The target is a four helix bundle protein from Flavobacteriaceae.

Target sequence: MADFKTELKERMFQFAVDCGKLCNQFLEQRKYYTYCNQLIRSSASVGANYRAACRTKSDKDFINKLKIVEEEADESMYWIKILMAFTDEESENLKRLHTEANELLSITIASITTMRKRIDNK

Starting minibinder sequence: MPRRRRGSSSERRRFRRELDEILQASARFAAKNYMIIYEATERGSPDGEEAMRIYREFRRERRRGNIPRMRELLRRLNELMRRLERELRR

All structures and binding outcomes here are computational predictions, unsupported by experiment.

The first variant, A30L with R62L, comes out far behind the starting design in the prediction. No reliable complex emerges. The binder's Ala30 had rested against target Glu103, while its Arg62 formed salt bridges with Glu100 and Glu103. Leucine cannot pair with these acids, a plausible cost, though crowding at position 30 may also contribute.

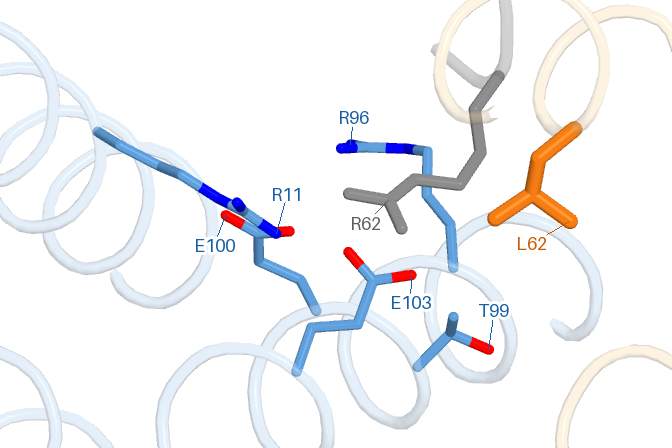
R62L near target Arg11, Glu100 and Glu103, with the old side chain gray, the new one orange and target residues blue. Dashes in these pictures mark polar contacts in a single prediction; the text counts only contacts that most of the models share.

A30V with P68R is predicted to strengthen binding greatly, and this variant becomes the current lead. The binder's Val30 keeps alanine's contact with target Glu103 and also reaches Ile107. Position 68 has no lasting target contact as either residue, so added hydrophobic packing is the likelier explanation, although an effect on the binder's third helix remains possible.

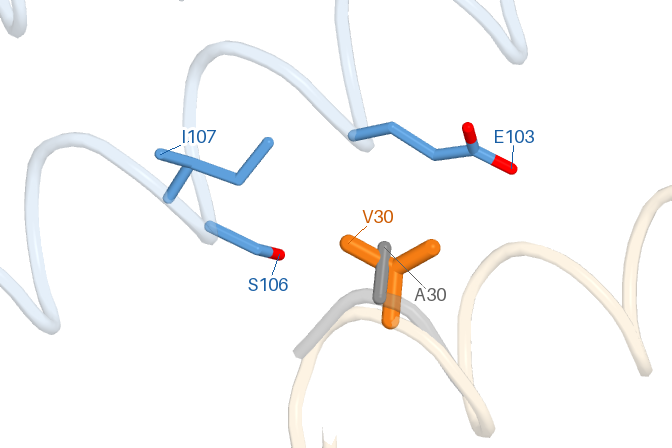
A30V beside target Glu103, Ser106 and Ile107.

With A31L and R62A, predicted binding is sharply reduced. The binder's Leu31 packs against target Ser106 and Ile109, where alanine only grazed Ser106. Ala62, however, gives up arginine's salt bridges to target Glu100 and Glu103 and its contacts with Arg96. Removing this charge has again accompanied a large loss.

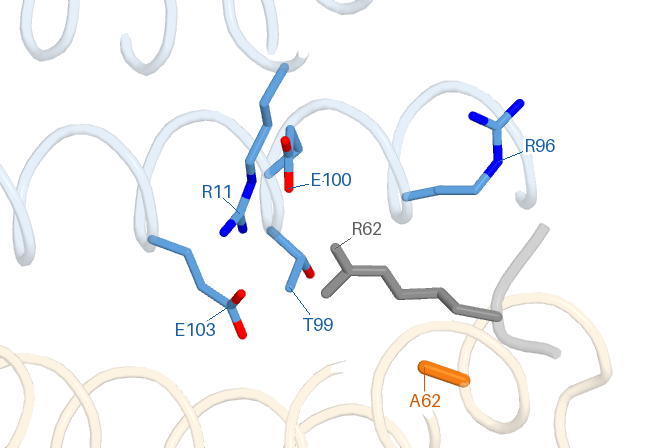
R62A with target Arg96, Glu100 and Glu103.

R56P with R59K is computed to be strongly unfavorable, leaving no dependable binding arrangement. In the current lead, Arg56 forms a salt bridge with target Glu7, and Arg59 lies against target Arg11. Lysine preserves the charge, whereas proline removes it and tends to disrupt helices, making R56P the more suspect mutation.

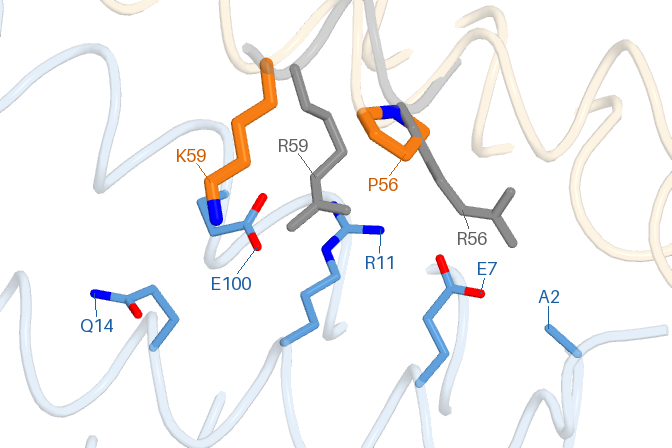
R56P and R59K, laid onto the earlier design's pose, near target Glu7 and Arg11.

Combining M35I and R59W is predicted to weaken binding severely, and the binder's placement becomes uncertain. Its Met35 had packed on target Ala110, and its Arg59 on Arg11. Either branched isoleucine or bulky tryptophan might fit poorly where a flexible chain sat.

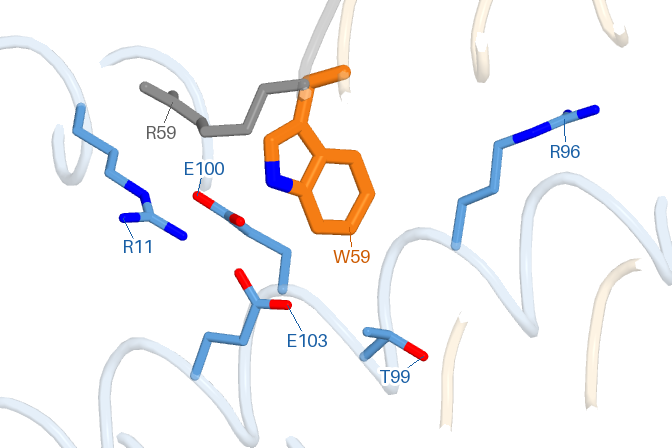
R59W, laid onto the earlier design's pose, near target Arg11, Glu100 and Glu103.

Predicted binding is essentially unchanged by F15L with R62K. The binder's Leu15 loses phenylalanine's contact with target Glu92, while Lys62 retains the salt bridges to Glu100 and Glu103. Set against the leucine and alanine variants, this suggests that positive charge is what matters at position 62. Neither mutation is kept.

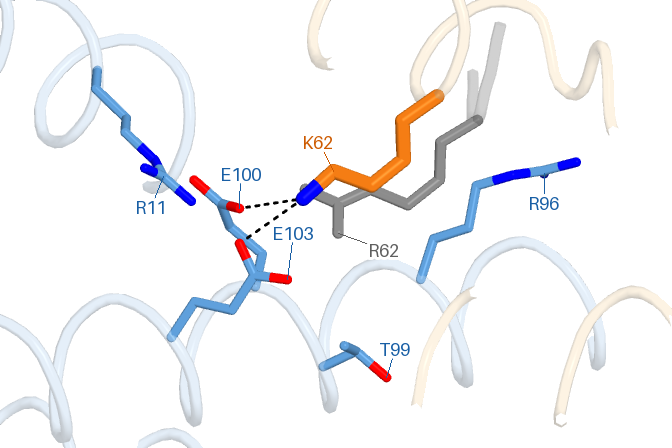
R62K facing target Glu100 and Glu103.

The variant carrying A31P and G44K comes out behind in the prediction. The binder's Pro31 sits more closely against target Ser106 than alanine did, and loop position 44 stays clear of the target. The contacts do not explain the loss, but proline may strain the first helix.

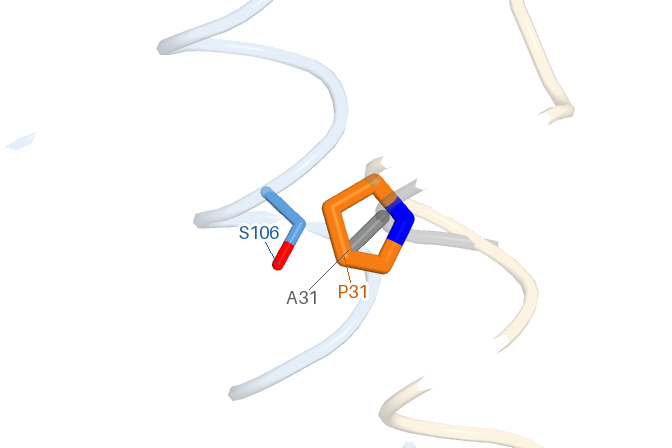
A31P next to target Ser106.

Y34D with R63K falls far behind the current lead in the prediction, with no credible docked structure. The binder's Tyr34 had covered target Ile107, and its Arg63 had paired with Asp18. Lysine could in principle keep that pairing, so placing a charged aspartate against a hydrophobic surface seems the greater liability.

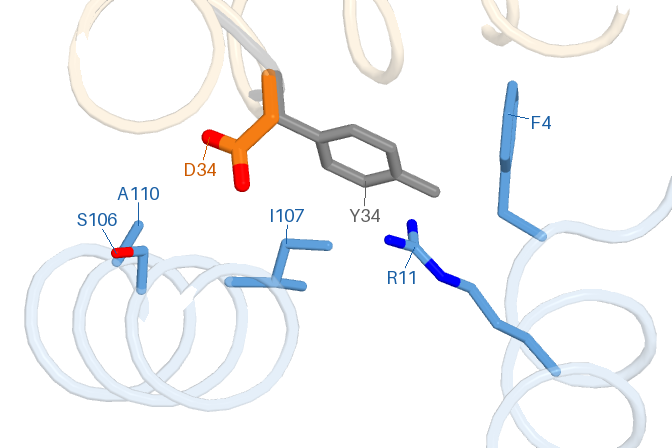
Y34D, laid onto the earlier design's pose, near target Phe4 and Ile107.

M1L with Y38V is computed to be favorable, and both mutations pass into the current lead. The binder's Val38 packs on target Phe4 as tyrosine did, and its Met35 now touches that ring too. Binder position 1 makes no persistent contact before or after. The smaller valine may let the helix settle around Phe4, though its effect is not isolated.

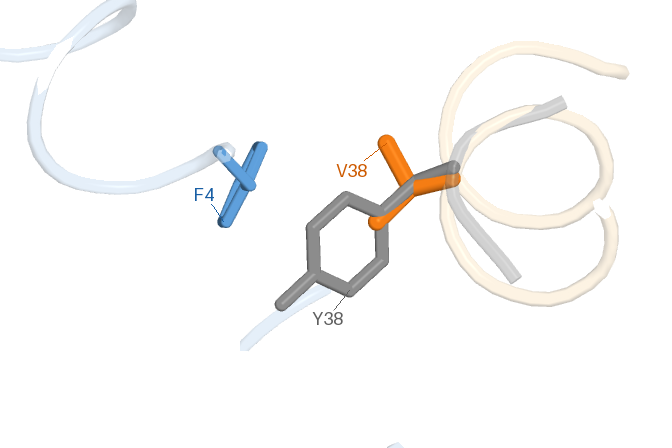
Y38V against target Phe4.

R59A with R62K leaves predicted binding about level, and the current lead stands. The binder's Lys62 again bridges to target Glu100 and Glu103. Ala59 loses the packing on target Arg11 but also removes a positive charge from beside it, and these effects may cancel. Arginine thus appears dispensable at position 59.

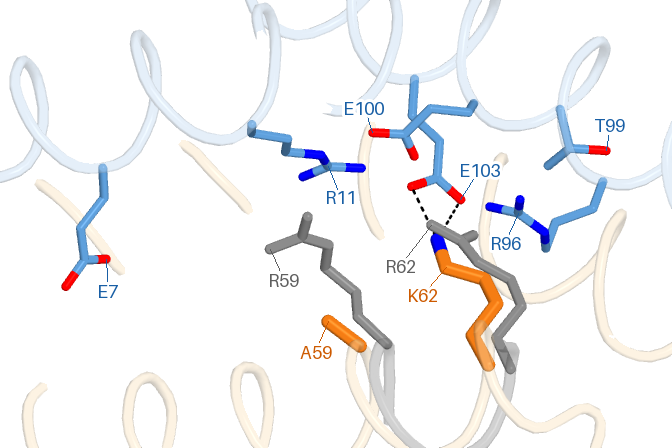
R59A and R62K near target Arg11, Glu100 and Glu103.

R4L and G7M together make no appreciable difference to predicted binding and are not retained. Both lie in the binder's N-terminal loop, at positions that had no stable target contact. Leu4 now touches target Glu92, apparently to little effect, while Met7 remains unengaged.

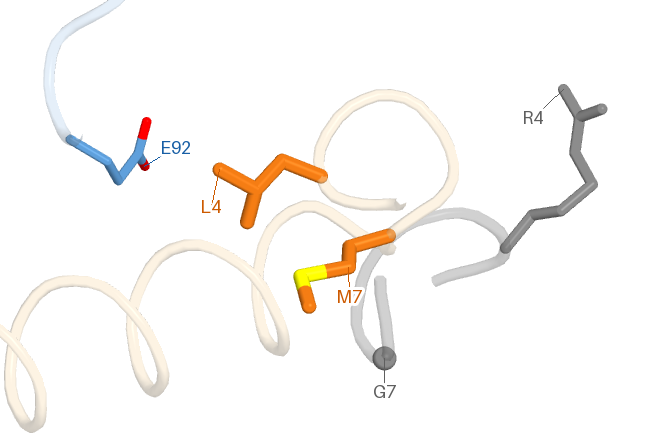
R4L and G7M with target Glu92, the old binder laid onto the new pose.

A27V with G65F comes out ahead in the prediction and becomes the current lead. The binder's Val27 packs on target Thr99 and Asn102, which alanine only brushed. In a binder loop, Phe65 lies against target Glu92, Asn93 and Arg96, where glycine scarcely reached Arg96. Both fill space at the interface, so either could explain the gain.

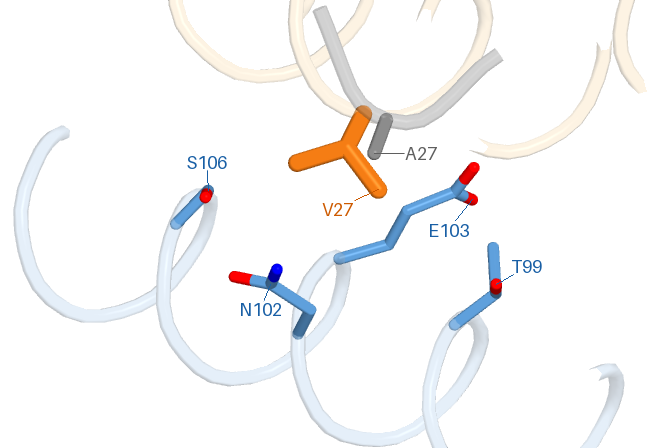
A27V beside target Thr99, Asn102 and Glu103.

For F15V with A31L, predicted binding holds roughly steady, and neither is adopted. The binder's Val15 drops the contact with target Glu92, while Leu31 packs on Ser106. Since leucine is tolerated here, the earlier loss with A31L and R62A more probably arose at position 62.

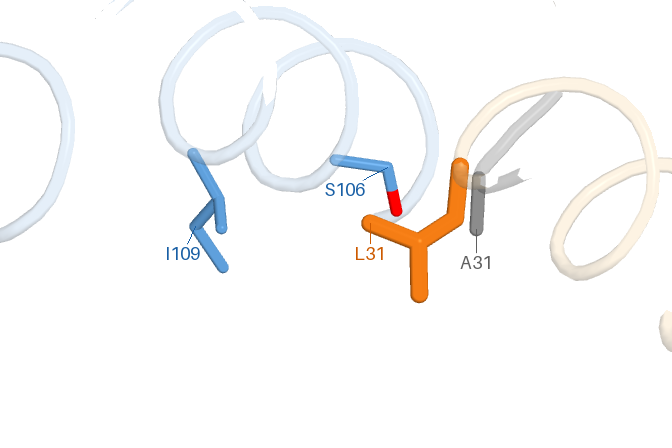
A31L near target Ser106 and Ile109.

L1F with D20E is computed to be neutral, so the current lead stays. The binder's Phe1 reaches target Lys21, Leu22 and Asn93, where leucine only skimmed Asn93. Glu20 loses aspartate's salt bridge to target Lys95. A gain may offset a loss, or both sites may matter little.

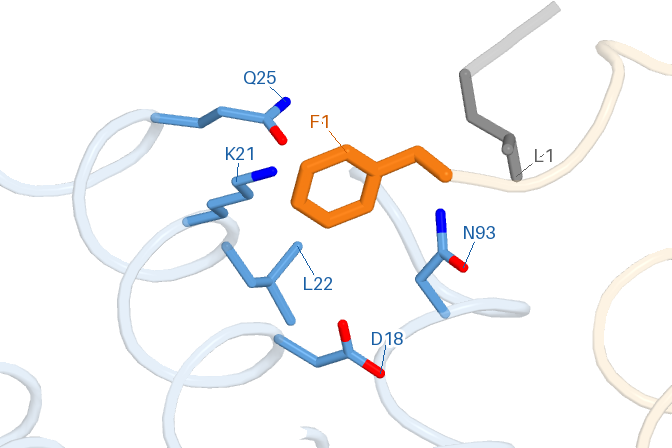
L1F near target Lys21, Leu22 and Asn93, the old binder laid onto the new pose.

The reversion V27A, paired with R90Q, leaves predicted binding much as it was and is not carried forward. The binder's Ala27 gives up the packing on target Thr99 and Asn102, and position 90 remains off the interface. By inference, Phe65 supplied more of the earlier gain than Val27.

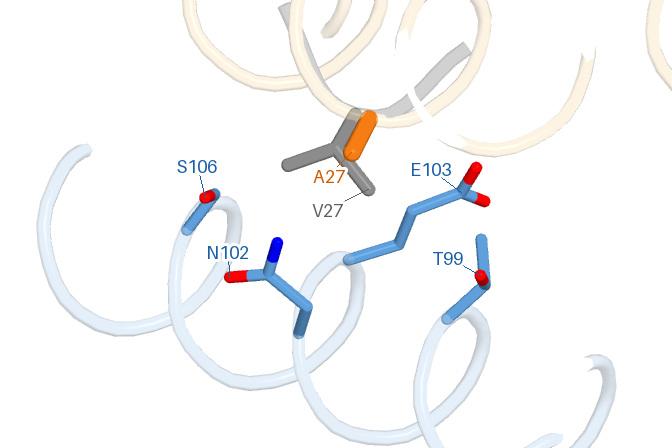
V27A with target Thr99, Asn102 and Glu103.

R16A with E42L comes out about even in the prediction, and the current lead is retained. The binder's Ala16 forfeits a salt bridge to target Glu92. Leu42 keeps glutamate's contact with target Phe4 and adds Met1, a hydrophobic match that may compensate.

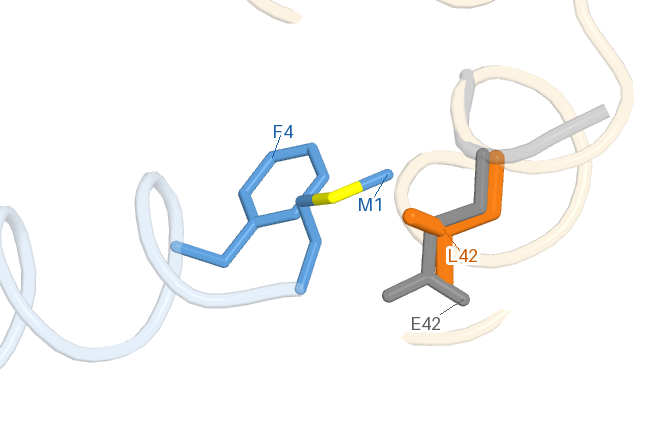
E42L beside target Met1 and Phe4.

Y34G with E42R is predicted to weaken binding greatly. The binder adopts a different pose, losing the contacts of its Tyr34 with target Ile107 and its Glu42 with Phe4. Glycine offers no packing surface and destabilizes helices. Together with the aspartate variant, this points to Tyr34 as an anchor, though Arg42 may share responsibility.

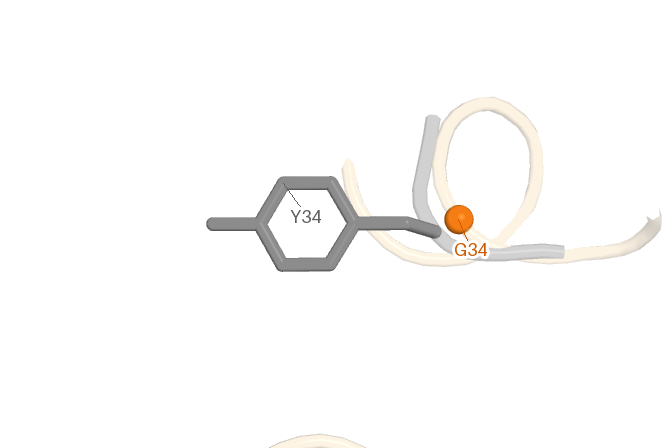
Y34G, the old binder laid onto the new pose, with no target residue close enough to be drawn.

Predicted binding barely moves with L23F and Y55L, which are both set aside. The binder's Phe23 adds target Arg96 to leucine's contacts with Lys95 and Thr99. Leu55 loses tyrosine's hydrogen bonds to target Arg11 and Glu103, while binder Arg59 gains a salt bridge to Glu7. The new contacts may make up for those lost.

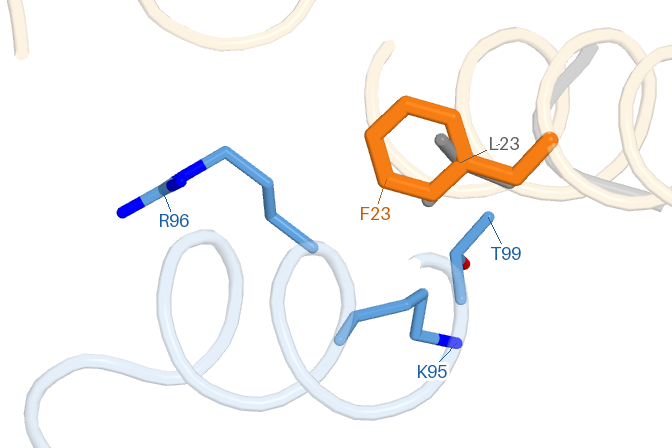
L23F against target Lys95, Arg96 and Thr99.

L19Y with R59E is computed to be highly unfavorable, yielding no trustworthy complex. The binder's Leu19 had packed on target Glu92, and its Arg59 on Arg11. Glutamate might pair with Arg11, but target Glu7, Glu100 and Glu103 are nearby and could repel it. The larger Tyr19 may also fit badly.

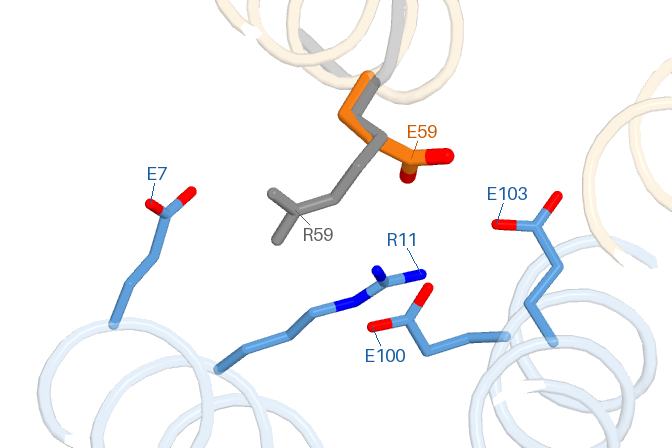
R59E, laid onto the earlier design's pose, near target Glu7, Arg11, Glu100 and Glu103.

The best design overall carries M1L, A27V, A30V, Y38V, G65F and P68R. It comes out far ahead of the starting design in the prediction, with a confidently modelled interface.

Final sequence: LPRRRRGSSSERRRFRRELDEILQASVRFVAKNYMIIVEATERGSPDGEEAMRIYREFRRERRRFNIRRMRELLRRLNELMRRLERELRR

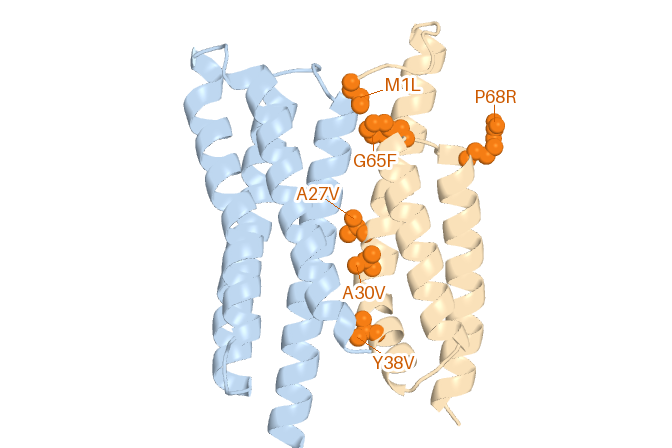
The final complex, with the target pale blue, the binder pale orange and side chains that differ from the start as orange spheres.

Against this target, the predictions favor a binder whose first helix lays hydrophobic side chains along Ile107, Ala110 and Phe4: valine at binder position 30, tyrosine at 34, methionine at 35 and valine at 38. They also favor arginine or lysine at binder position 62, facing target Glu100 and Glu103, and phenylalanine at 65, covering target Glu92, Asn93 and Arg96. The binder's Arg56 and Arg63 pair with target Glu7 and Asp18, although their value is not established separately. Binder positions 15, 16, 20, 23, 27 and 55 appear more forgiving.

The predictions disfavor uncharged residues at binder position 62, aspartate or glycine at 34, and proline within the contacting helices. Position 59 accepts alanine, but lysine, tryptophan and glutamate there occur only in variants with much weaker predicted binding, so they warrant caution, as do Leu30, Ile35, Tyr19 and Arg42. Because every mutation was tested alongside another, these assignments remain inferences.